Student: The target is thioredoxin from Gammaproteobacteria: MNAVNVIDVTEANFQQVMVEESAQRLVILDFWAEWCAPCKALGPILEKLAQEYAGQFLLAKINADEQQAITAQFGIRSLPTVAFVKNGQPVDAFQGAEPESAIRERLQQHLPAPWEGLIEDARQLASNGQVAEALPLLREAYTQSDEQFEVGLILADCLLQLKRANDANELLKGATLEQQLNPQYKELMSRLELMLDAADSPEIRELQAQLAEDPDNADLKMELAVQLQQADRAEEALELMLSILQKDKNYADGAARKTMLDMISGLGKGDPLAARYQRKLFTLLY

The starting minibinder is: MPYFEMPGMTEEQQRSMYEYRHMSPEERREYLELLRRAMRAAYESGAFREYWRRWFREVFEER

This is the structural model for those sequences.
Amino acid sequence: MNAVNVIDVTEANFQQVMVEESAQRLVILDFWAEWCAPCKALGPILEKLAQEYAGQFLLAKINADEQQAITAQFGIRSLPTVAFVKNGQPVDAFQGAEPESAIRERLQQHLPAPWEGLIEDARQLASNGQVAEALPLLREAYTQSDEQFEVGLILADCLLQLKRANDANELLKGATLEQQLNPQYKELMSRLELMLDAADSPEIRELQAQLAEDPDNADLKMELAVQLQQADRAEEALELMLSILQKDKNYADGAARKTMLDMISGLGKGDPLAARYQRKLFTLLY
Amino acid sequence: MPYFEMPGMTEEQQRSMYEYRHMSPEERREYLELLRRAMRAAYESGAFREYWRRWFREVFEER
């Protein structure tokens, strides 16, 4: 992150502002002059916002009298003129003084959303092979984005890489017909369907059918949970075991409780799924 | 969107410029060097001025 929030543009730094800075963050060009009263009203507002946003954008002030060659390159015909720049190209602009509230609204349109940093951190972790560590960041990003579809696709991809097909299915099944046309959605659904087919053995299908006819049968639930664990469908297995123990915490003379503990242990120390079900089991038993 | 192309960049380089935050440190250095050369060429040729002047006209002026 750059420490500089405000800069006075000169020939010496112009290329750095327009290239290096605007590639990394939003740059706001403020064309002003000492004789321009509206500029002098606007400038302090822009400077206050630059400090408040703590380097999320760079305020680049261009004195039109002192930097005539630069100002001419932009074709400025009136002051103040304010331009919003990304990758050396304009994305927004206004002329004349605007109230602070209007400027804040423009900033929100052009600054990264708060969850984009979480997605970037998750991408870094995944690129280093740490996909499991990326998952909690992506879950948080999804929540902060109010469950935005594009963030959900990134989360689903992470879940599929971790072989969490059921969780990915829950995210993807609610897509609208328009969203289903998205190429990334289609790719993820294809991968998901293959994983579900591979994990859906004849034994599992038969037990599921038997349980549908006898929904409270704890012996069927235990048999199904073992098969689900062997197919790498651990969360489904743990939910079945939890439902057995919620009705009878001593089912099968404690064998159900021991089986669930063994399933949790098999997920590994520090696994978020293991931690969640360990807490649920502990609360239930004590 | 305006039809502005960066001089001296291939189509592949143009596609990748919008993904700066997903680039490795080496890719970022190469990308910035390319953008620097492209902007300098546009600035010296007058293409920079023509692009910005037209863009401001479209934003602030209606026939």
């Amino acid at each position: 992150m750059n420490a500089v929030n405000v800069i006075d543009v000169t020939e010496a730094n112009f290329q750095q502002v327009m290239v290096e800075e605007s590639a990394q963050r939003l740059v706001i060009l403020d064309f002003w002059a000492e004789w321009c009263a509206p500029c002098k009203a606007l400038g302090p507002i822009l400077e206050k916002l630059a400090q408040e946003y703590a380097g999320q954008f760079l305020l680049a002030k261009i004195n039109a009298d002192e930097q005539q060659a630069i100002t001419a390159q932009f074709g400025i015909r009136s002051l103040p003129t304010v331009a919003f720049v990304k990758n050396g190209q304009p994305v927004d602009a206004f002329q004349g003084a605007e109230p602070e509230s209007a400027i804040r609204e423009r900033l929100q349109q052009h600054l990264p959303a708060p969850w984009e940093g979480l997605i970037e951190d998750a991408r870094q972790l995944a690129s280093n092979g740490q996909v499991a560590e990326a998952l909690p960041l992506l879950r948080e990003a999804y929540t902060q984005s109010d469950e935005q579809f594009e963030v959900g696709l990134i989360l689903a991809d992470c879940l599929l890489q971790l072989k969490r097909a059921n969780d990915a299915n829950e995210l993807l099944k609610g897509a609208t017909l328009e969203q289903q046309l998205n190429p990334q959605y289609k790719e993820l659904m294809s991968r998901l369907e293959l994983m579900l087919d591979a994990a859906d053995s004849p034994e599992i299908r038969e037990l599921q059918a038997q349980l549908a006819e006898d929904p409270d049968n704890a012996d069927l639930k235990m048999e199904l949970a073992v098969q689900l664990q062997q197919a790498d469908r651990a969360e489904e297995a743990l939910e079945l075991m939890l439902s057995i123990l919620q009705k009878d915490k001593n089912y099968a003379d404690g064998a159900a409780r021991k089986t669930m503990l063994d399933m949790i242990s098999g997920l590994g120390k520090g696994d978020p799924l293991a931690a969640r079900y360990q807490r649920k089991l502990f609360t239930l038993l004590y | 969107m305006p039809y502005f192309e960066m001089p001296g960049m291939t189509e592949e380089q143009q596609r990748s410029m919008y993904e700066y935050r997903h680039m490795s440190p080496e890719e970022r250095r190469e990308y910035l060097e390319l953008l620097r050369r492209a902007m300098r060429a546009a600035y010296e040729s007058g293409a920079f001025r023509e692009y910005w002047r037209r863009w401001f006209r479209e934003v602030f002026e209606e026939r």

Tutor: All structures and binding outcomes here are computed rather than measured.

Student: The first step is Leu35→Met/Trp55→Phe. Binder Leu35 rests on target Val19, and binder Trp55 on the target strand from Pro90 to Ala93. Is the variant predicted to bind worse than the start?

Tutor: No, better, and it becomes the current lead. Met35 grazes target Val19 and Asn87, while Phe55 keeps the strand contacts except Val91. A smaller ring seems sufficient there, though either mutation could supply the gain.

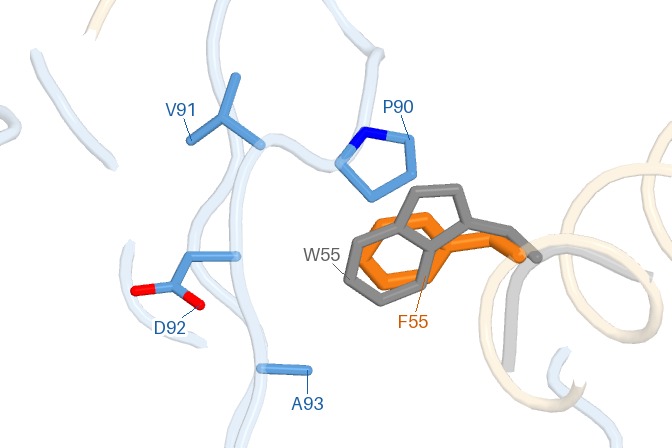
Trp55→Phe beside target Pro90 to Ala93, with the old side chain gray, the new one orange and target residues blue. Each close-up shows one of several predicted models, with close polar atoms joined by dashes; the text follows the consensus of the predictions, so the two can differ.

Student: Next is Met17→Ile/Met39→Lys/Arg53→Phe. Met17 brushes target Asn87, Met39 sits against target Phe14, Gln15, Met18 and Val19, and Arg53 lies near target Arg77. Should we expect a gain in binding?

Tutor: No, a large predicted loss, so the lead stays. No reliable pose emerges. Burying lysine's charge in a mostly nonpolar patch is a plausible cause.

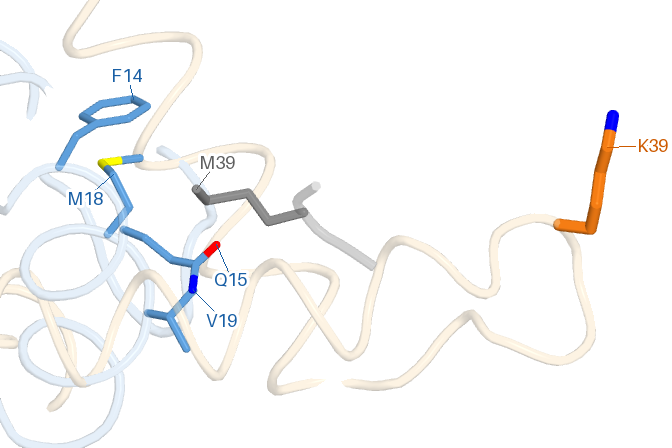
Met39→Lys, overlaid on the earlier pose, with target Phe14, Gln15, Met18 and Val19.

Student: Tyr43 contacts target Phe14 and Gln73; Phe56 contacts target Phe74, Ile76, Thr81, Ala83 and Ala93. Does Tyr43→Ser/Phe56→Ile tighten or loosen the modelled complex?

Tutor: It loosens it greatly. Ser43 only skims target Gln73, and Ile56 hardly reaches target Phe74, Gly75 and Ile76. The smaller side chains probably leave gaps where the rings sat.

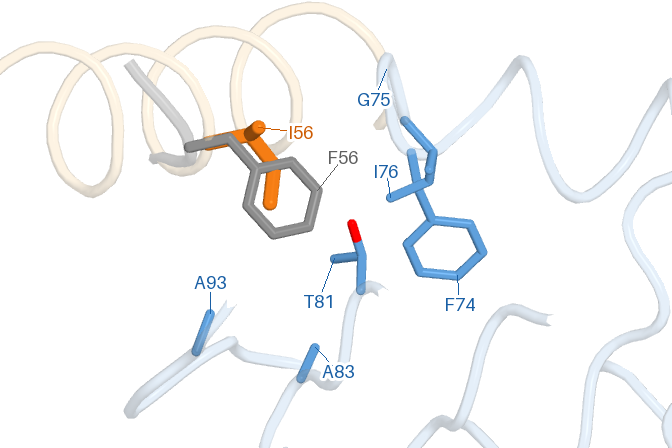
Phe56→Ile among target Phe74, Gly75, Ile76, Thr81, Ala83 and Ala93.

Student: In Tyr3→Phe/Phe4→Asp/Arg49→Tyr, the two binder loop residues have no stable partner, and Arg49 leans on target Gln73. Is predicted affinity enhanced?

Tutor: No, it is sharply diminished. Tyr49 meets target Phe14, Gln73 and Phe74, the binder shifts, and its Tyr43 loses target Phe14 and Gln73. The new ring may compete for that surface, though the loop mutations could contribute.

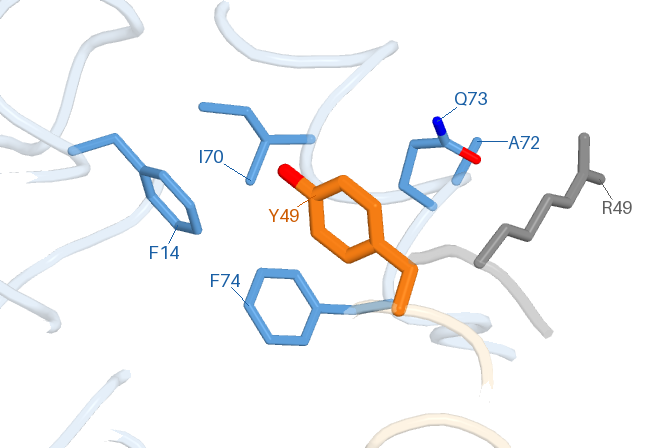
Arg49→Tyr with target Phe14, Ile70, Ala72, Gln73 and Phe74.

Student: Phe4→Glu/Met6→Lys replaces binder loop residues with no lasting target contact. Suppose I say it would impair recognition. True?

Tutor: Not true; predicted recognition stays about steady, and the lead is kept. Neither new residue engages the target, so the charges presumably remain in water.

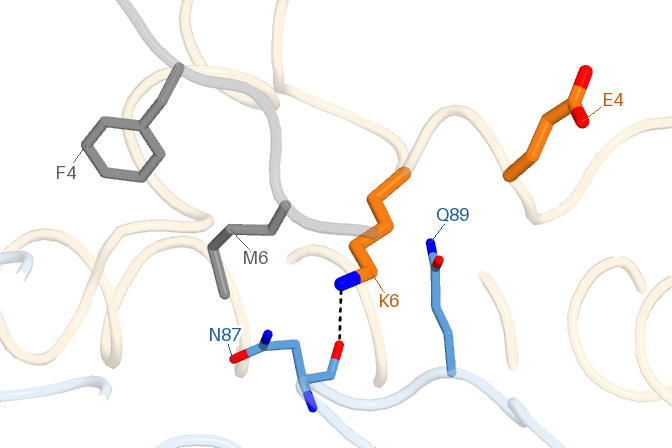
Phe4→Glu/Met6→Lys near target Asn87 and Gln89, with the old binder overlaid on the new pose.

Student: With Tyr51→Gln/Glu61→Phe, Tyr51 starts against target Pro90, while Glu61 has no regular partner. Is predicted binding worse?

Tutor: No, it is comparable, and the lead stands. Gln51 hydrogen-bonds to target Gln89, perhaps offsetting the lost packing. Phe61 finds nothing to hold.

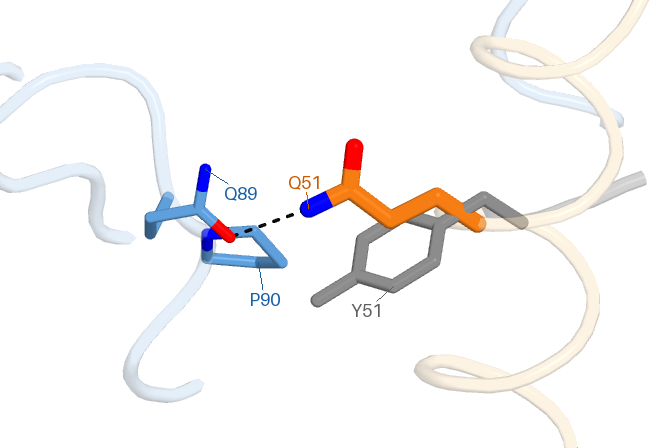
Tyr51→Gln beside target Gln89 and Pro90.

Student: Phe48 nestles among target Phe14, Met18, Gln73 and Phe74, Tyr51 meets target Pro90, and Phe60 covers target Thr81 and Ala93 to Gln95. Does Phe48→Tyr/Tyr51→Ala/Phe60→Ser count as a predicted gain?

Tutor: No, it loses binding in the model. Tyr48 retains only target Phe14, Ala51 disengages, and Ser60 just brushes target Gln95. Reduced nonpolar packing is the likely cost, but the mutations' shares cannot be separated.

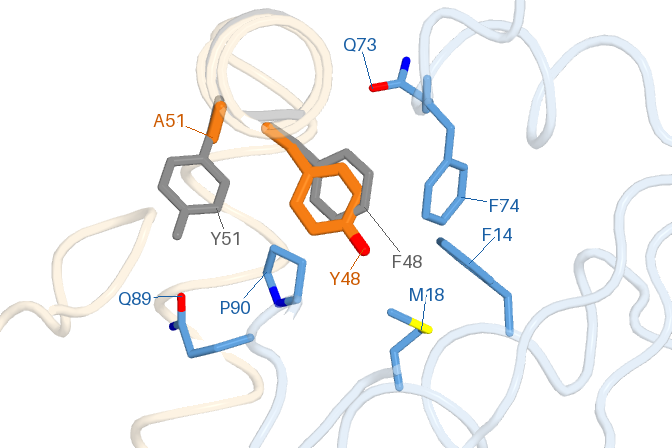
Phe48→Tyr/Tyr51→Ala with target Phe14, Met18, Gln73, Phe74, Gln89 and Pro90.

Student: Neither Tyr3 nor Glu5 in the binder's loop holds the target steadily. Does Tyr3→Phe/Glu5→Pro tighten or loosen the computed complex?

Tutor: It tightens it, and this becomes the current lead. Phe3 lightly touches target Pro90, and Pro5 target Gln89. Backbone hydrogen bonds now link binder Phe4 to target Gln89 and binder Arg15 to target Asn87. Proline restricts backbone motion, so it may help settle the loop.

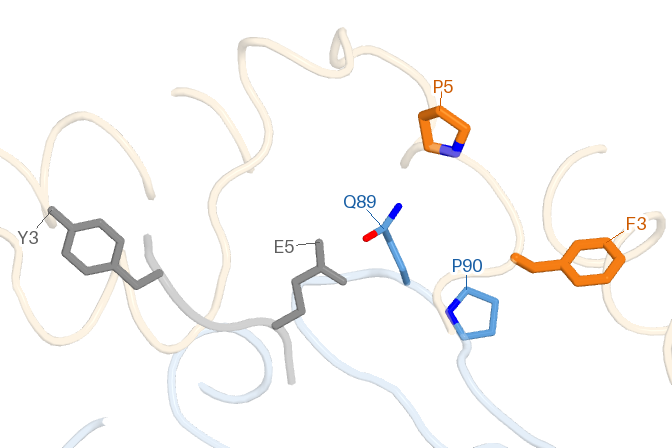
Tyr3→Phe/Glu5→Pro near target Gln89 and Pro90, with the old binder overlaid on the new pose.

Student: Binder Arg21 forms a salt bridge with target Glu120, and Arg40 hydrogen-bonds to target Gln15. Does Arg21→Leu/Arg40→Lys enhance predicted affinity?

Tutor: No, it diminishes it. Leu21 has no charge to pair and loses contact, while Lys40 scarcely reaches target Gln15. Losing those polar links probably matters.

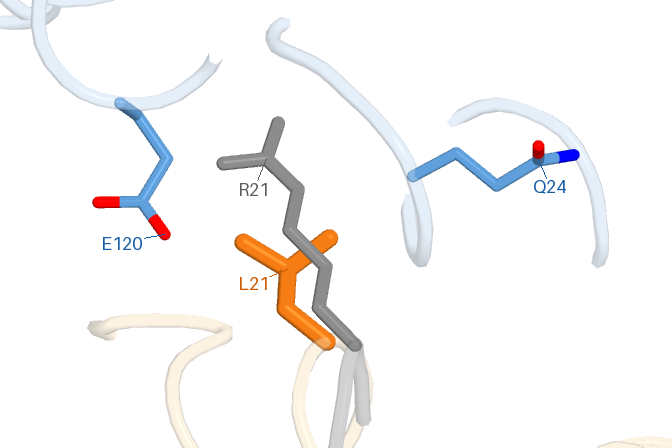
Arg21→Leu with target Gln24 and Glu120.

Student: Arg21→Lys/Phe48→Arg changes that same bridging arginine and the ring lying on target Phe14, Gln73 and Phe74. Is it true that recognition would suffer?

Tutor: True, predicted recognition is severely impaired. Lys21 touches target Glu120 without the bridge, and Arg48 hydrogen-bonds to target Gln73 but leaves both target rings. A charged group seems a poor substitute for aromatic packing.

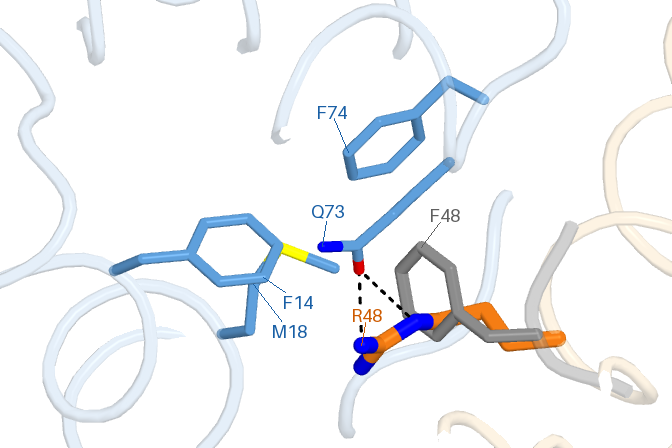
Phe48→Arg among target Phe14, Met18, Gln73 and Phe74.

Student: Met6 skims target Asn87 to Gln89, Met35 contacts target Val19 and Asn87, and Tyr43 contacts target Phe14 and Gln73. Is Met6→Pro/Leu at 35/Tyr43→Met, that is Met6→Pro/Met35→Leu/Tyr43→Met, expected to bind worse than the current lead?

Tutor: Yes, worse. Met43 keeps the tyrosine's partners, but Pro6 disengages, Leu35 retains only target Val19, and the backbone bonds to target Gln89 and Asn87 vanish. A looser hold on that stretch may be responsible.

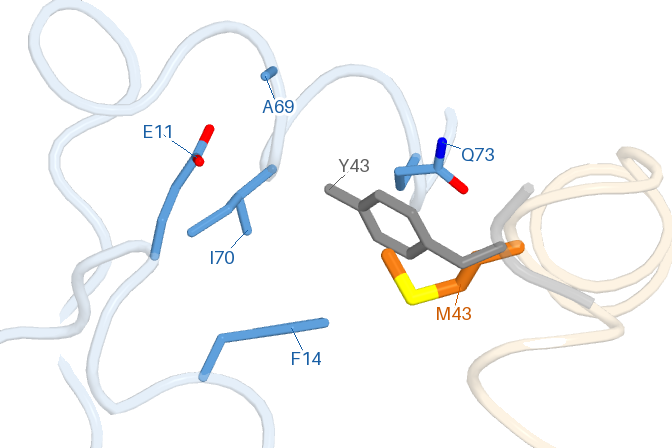
Tyr43→Met with target Glu11, Phe14, Ala69, Ile70 and Gln73.

Student: Phe4's backbone bonds to target Gln89, Met17 lies against target Gln24, Arg25 and Lys86, and Met39 against target Phe14, Gln15, Met18 and Val19. Is Phe4→Pro/Met17→Gly/Met39→Phe a gain-of-binding variant?

Tutor: Yes, it gains predicted binding and becomes the current lead. Pro4 keeps the backbone bond, Gly17 grazes target Asn87, and Phe39 keeps methionine's partners. Binder Phe3 and Tyr18 add hydrogen bonds to target Gln89. The ring at 39 may fill its patch better, or the other mutations may let the loop and first helix settle closer.

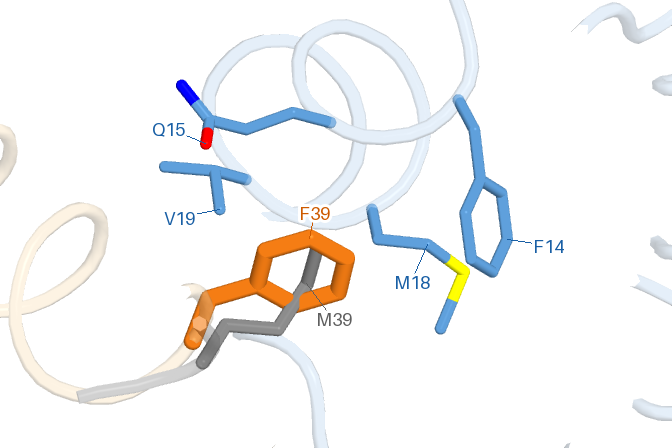
Met39→Phe against target Phe14, Gln15, Met18 and Val19.

Student: Trp52 touches target Met18, Phe74, Ala83, Val85 and Pro90; Phe55 touches target Pro90, Asp92 and Ala93; Phe56 covers the patch around target Ile76. Does Trp52→Met/Phe55→Asn/Phe56→Asn tighten or loosen the modelled complex?

Tutor: It loosens it drastically, leaving no trustworthy pose. Removing these rings together probably dismantles the interface's hydrophobic core.

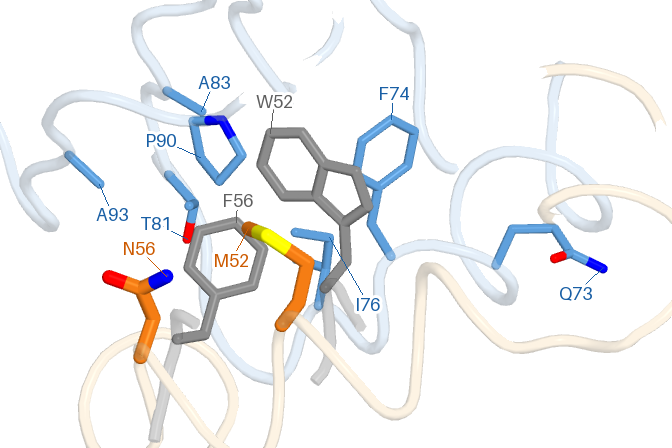
Trp52→Met/Phe56→Asn, overlaid on the earlier pose, with target Phe74, Ile76, Ala83, Pro90 and Ala93.

Student: Pro5 brushes target Gln89, and Leu32 rests on target Glu20. Does Pro5→Tyr/Leu32→Met show enhanced computed affinity?

Tutor: No, greatly diminished. Met32 adds target Val19, but Tyr5 has no stable partner, and binder Phe3 loses target Gln89 and Pro90. The loop may need proline's stiffness, though this pair does not isolate it.

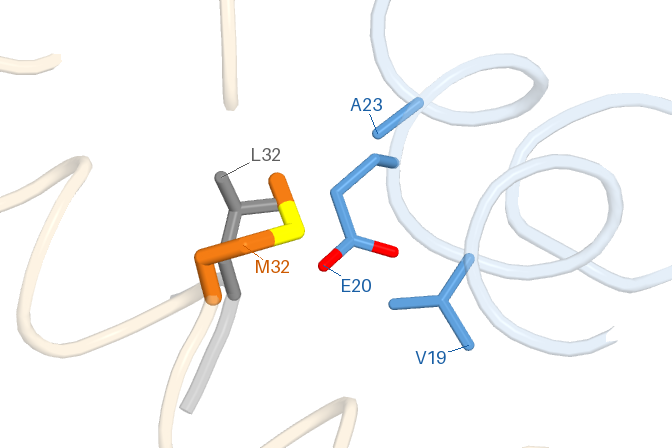
Leu32→Met beside target Val19, Glu20 and Ala23.

Student: Phe3 lies on target Pro90 and bonds through its backbone to target Gln89; Arg49 contacts target Gln73. Phe3→Gly/Arg49→Asn would impair recognition: true?

Tutor: Not true; predicted recognition is about level, and the lead remains. Gly3 keeps the backbone bond, which needs no side chain. Asn49 still contacts target Gln73 and hydrogen-bonds to the target backbone at Ala72 and Gln73, apparently an even trade.

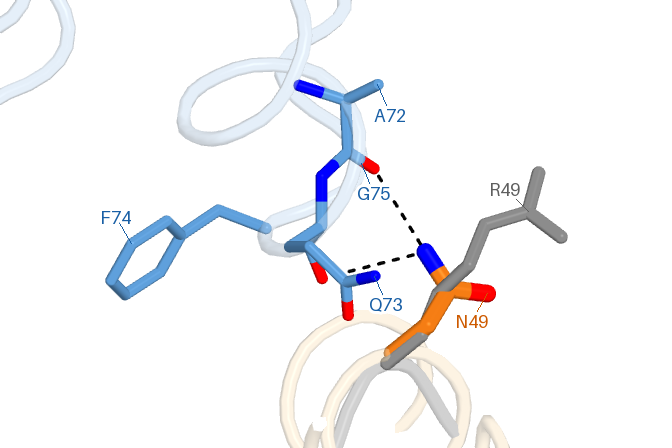
Arg49→Asn beside target Ala72, Gln73, Phe74 and Gly75.

Student: Which design comes out best overall?

Tutor: The one carrying Tyr3→Phe/Phe4→Pro/Glu5→Pro/Met17→Gly/Leu35→Met/Met39→Phe/Trp55→Phe. It is predicted to bind far better than the start, with a confidently modelled interface.

Its sequence is: MPFPPMPGMTEEQQRSGYEYRHMSPEERREYLELMRRAFRAAYESGAFREYWRRFFREVFEER

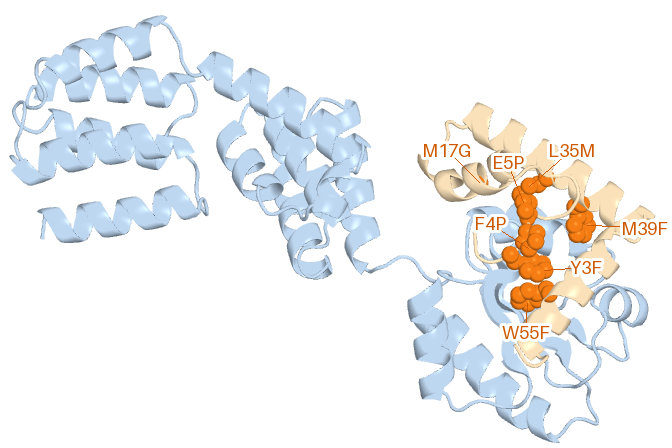
The final complex, with the target pale blue, the binder pale orange and side chains that differ from the start as orange spheres.

Student: So what does this target want from a binder?

Tutor: The predictions favor a broad aromatic face. Binder Phe39, Tyr43 and Phe48 cover the region around target Phe14, Met18 and Gln73. Binder Trp52, Phe55, Phe56 and Phe60 extend that cover over target Phe74, Ala83 and the strand from Pro90 to Gln95.

At the rim, they favor a proline-rich loop at binder positions 3 to 5 that offers its backbone to target Gln89, methionine at 35 reaching target Asn87, and arginine at 21 near target Glu116 and Glu120. Polar amides appear tolerated at binder positions 49 and 51.

They disfavor charges at 39 or 48, small or polar replacements for the core rings, and tyrosine at 5 or 49. Because the mutations come in groups, each single-position preference remains an inference.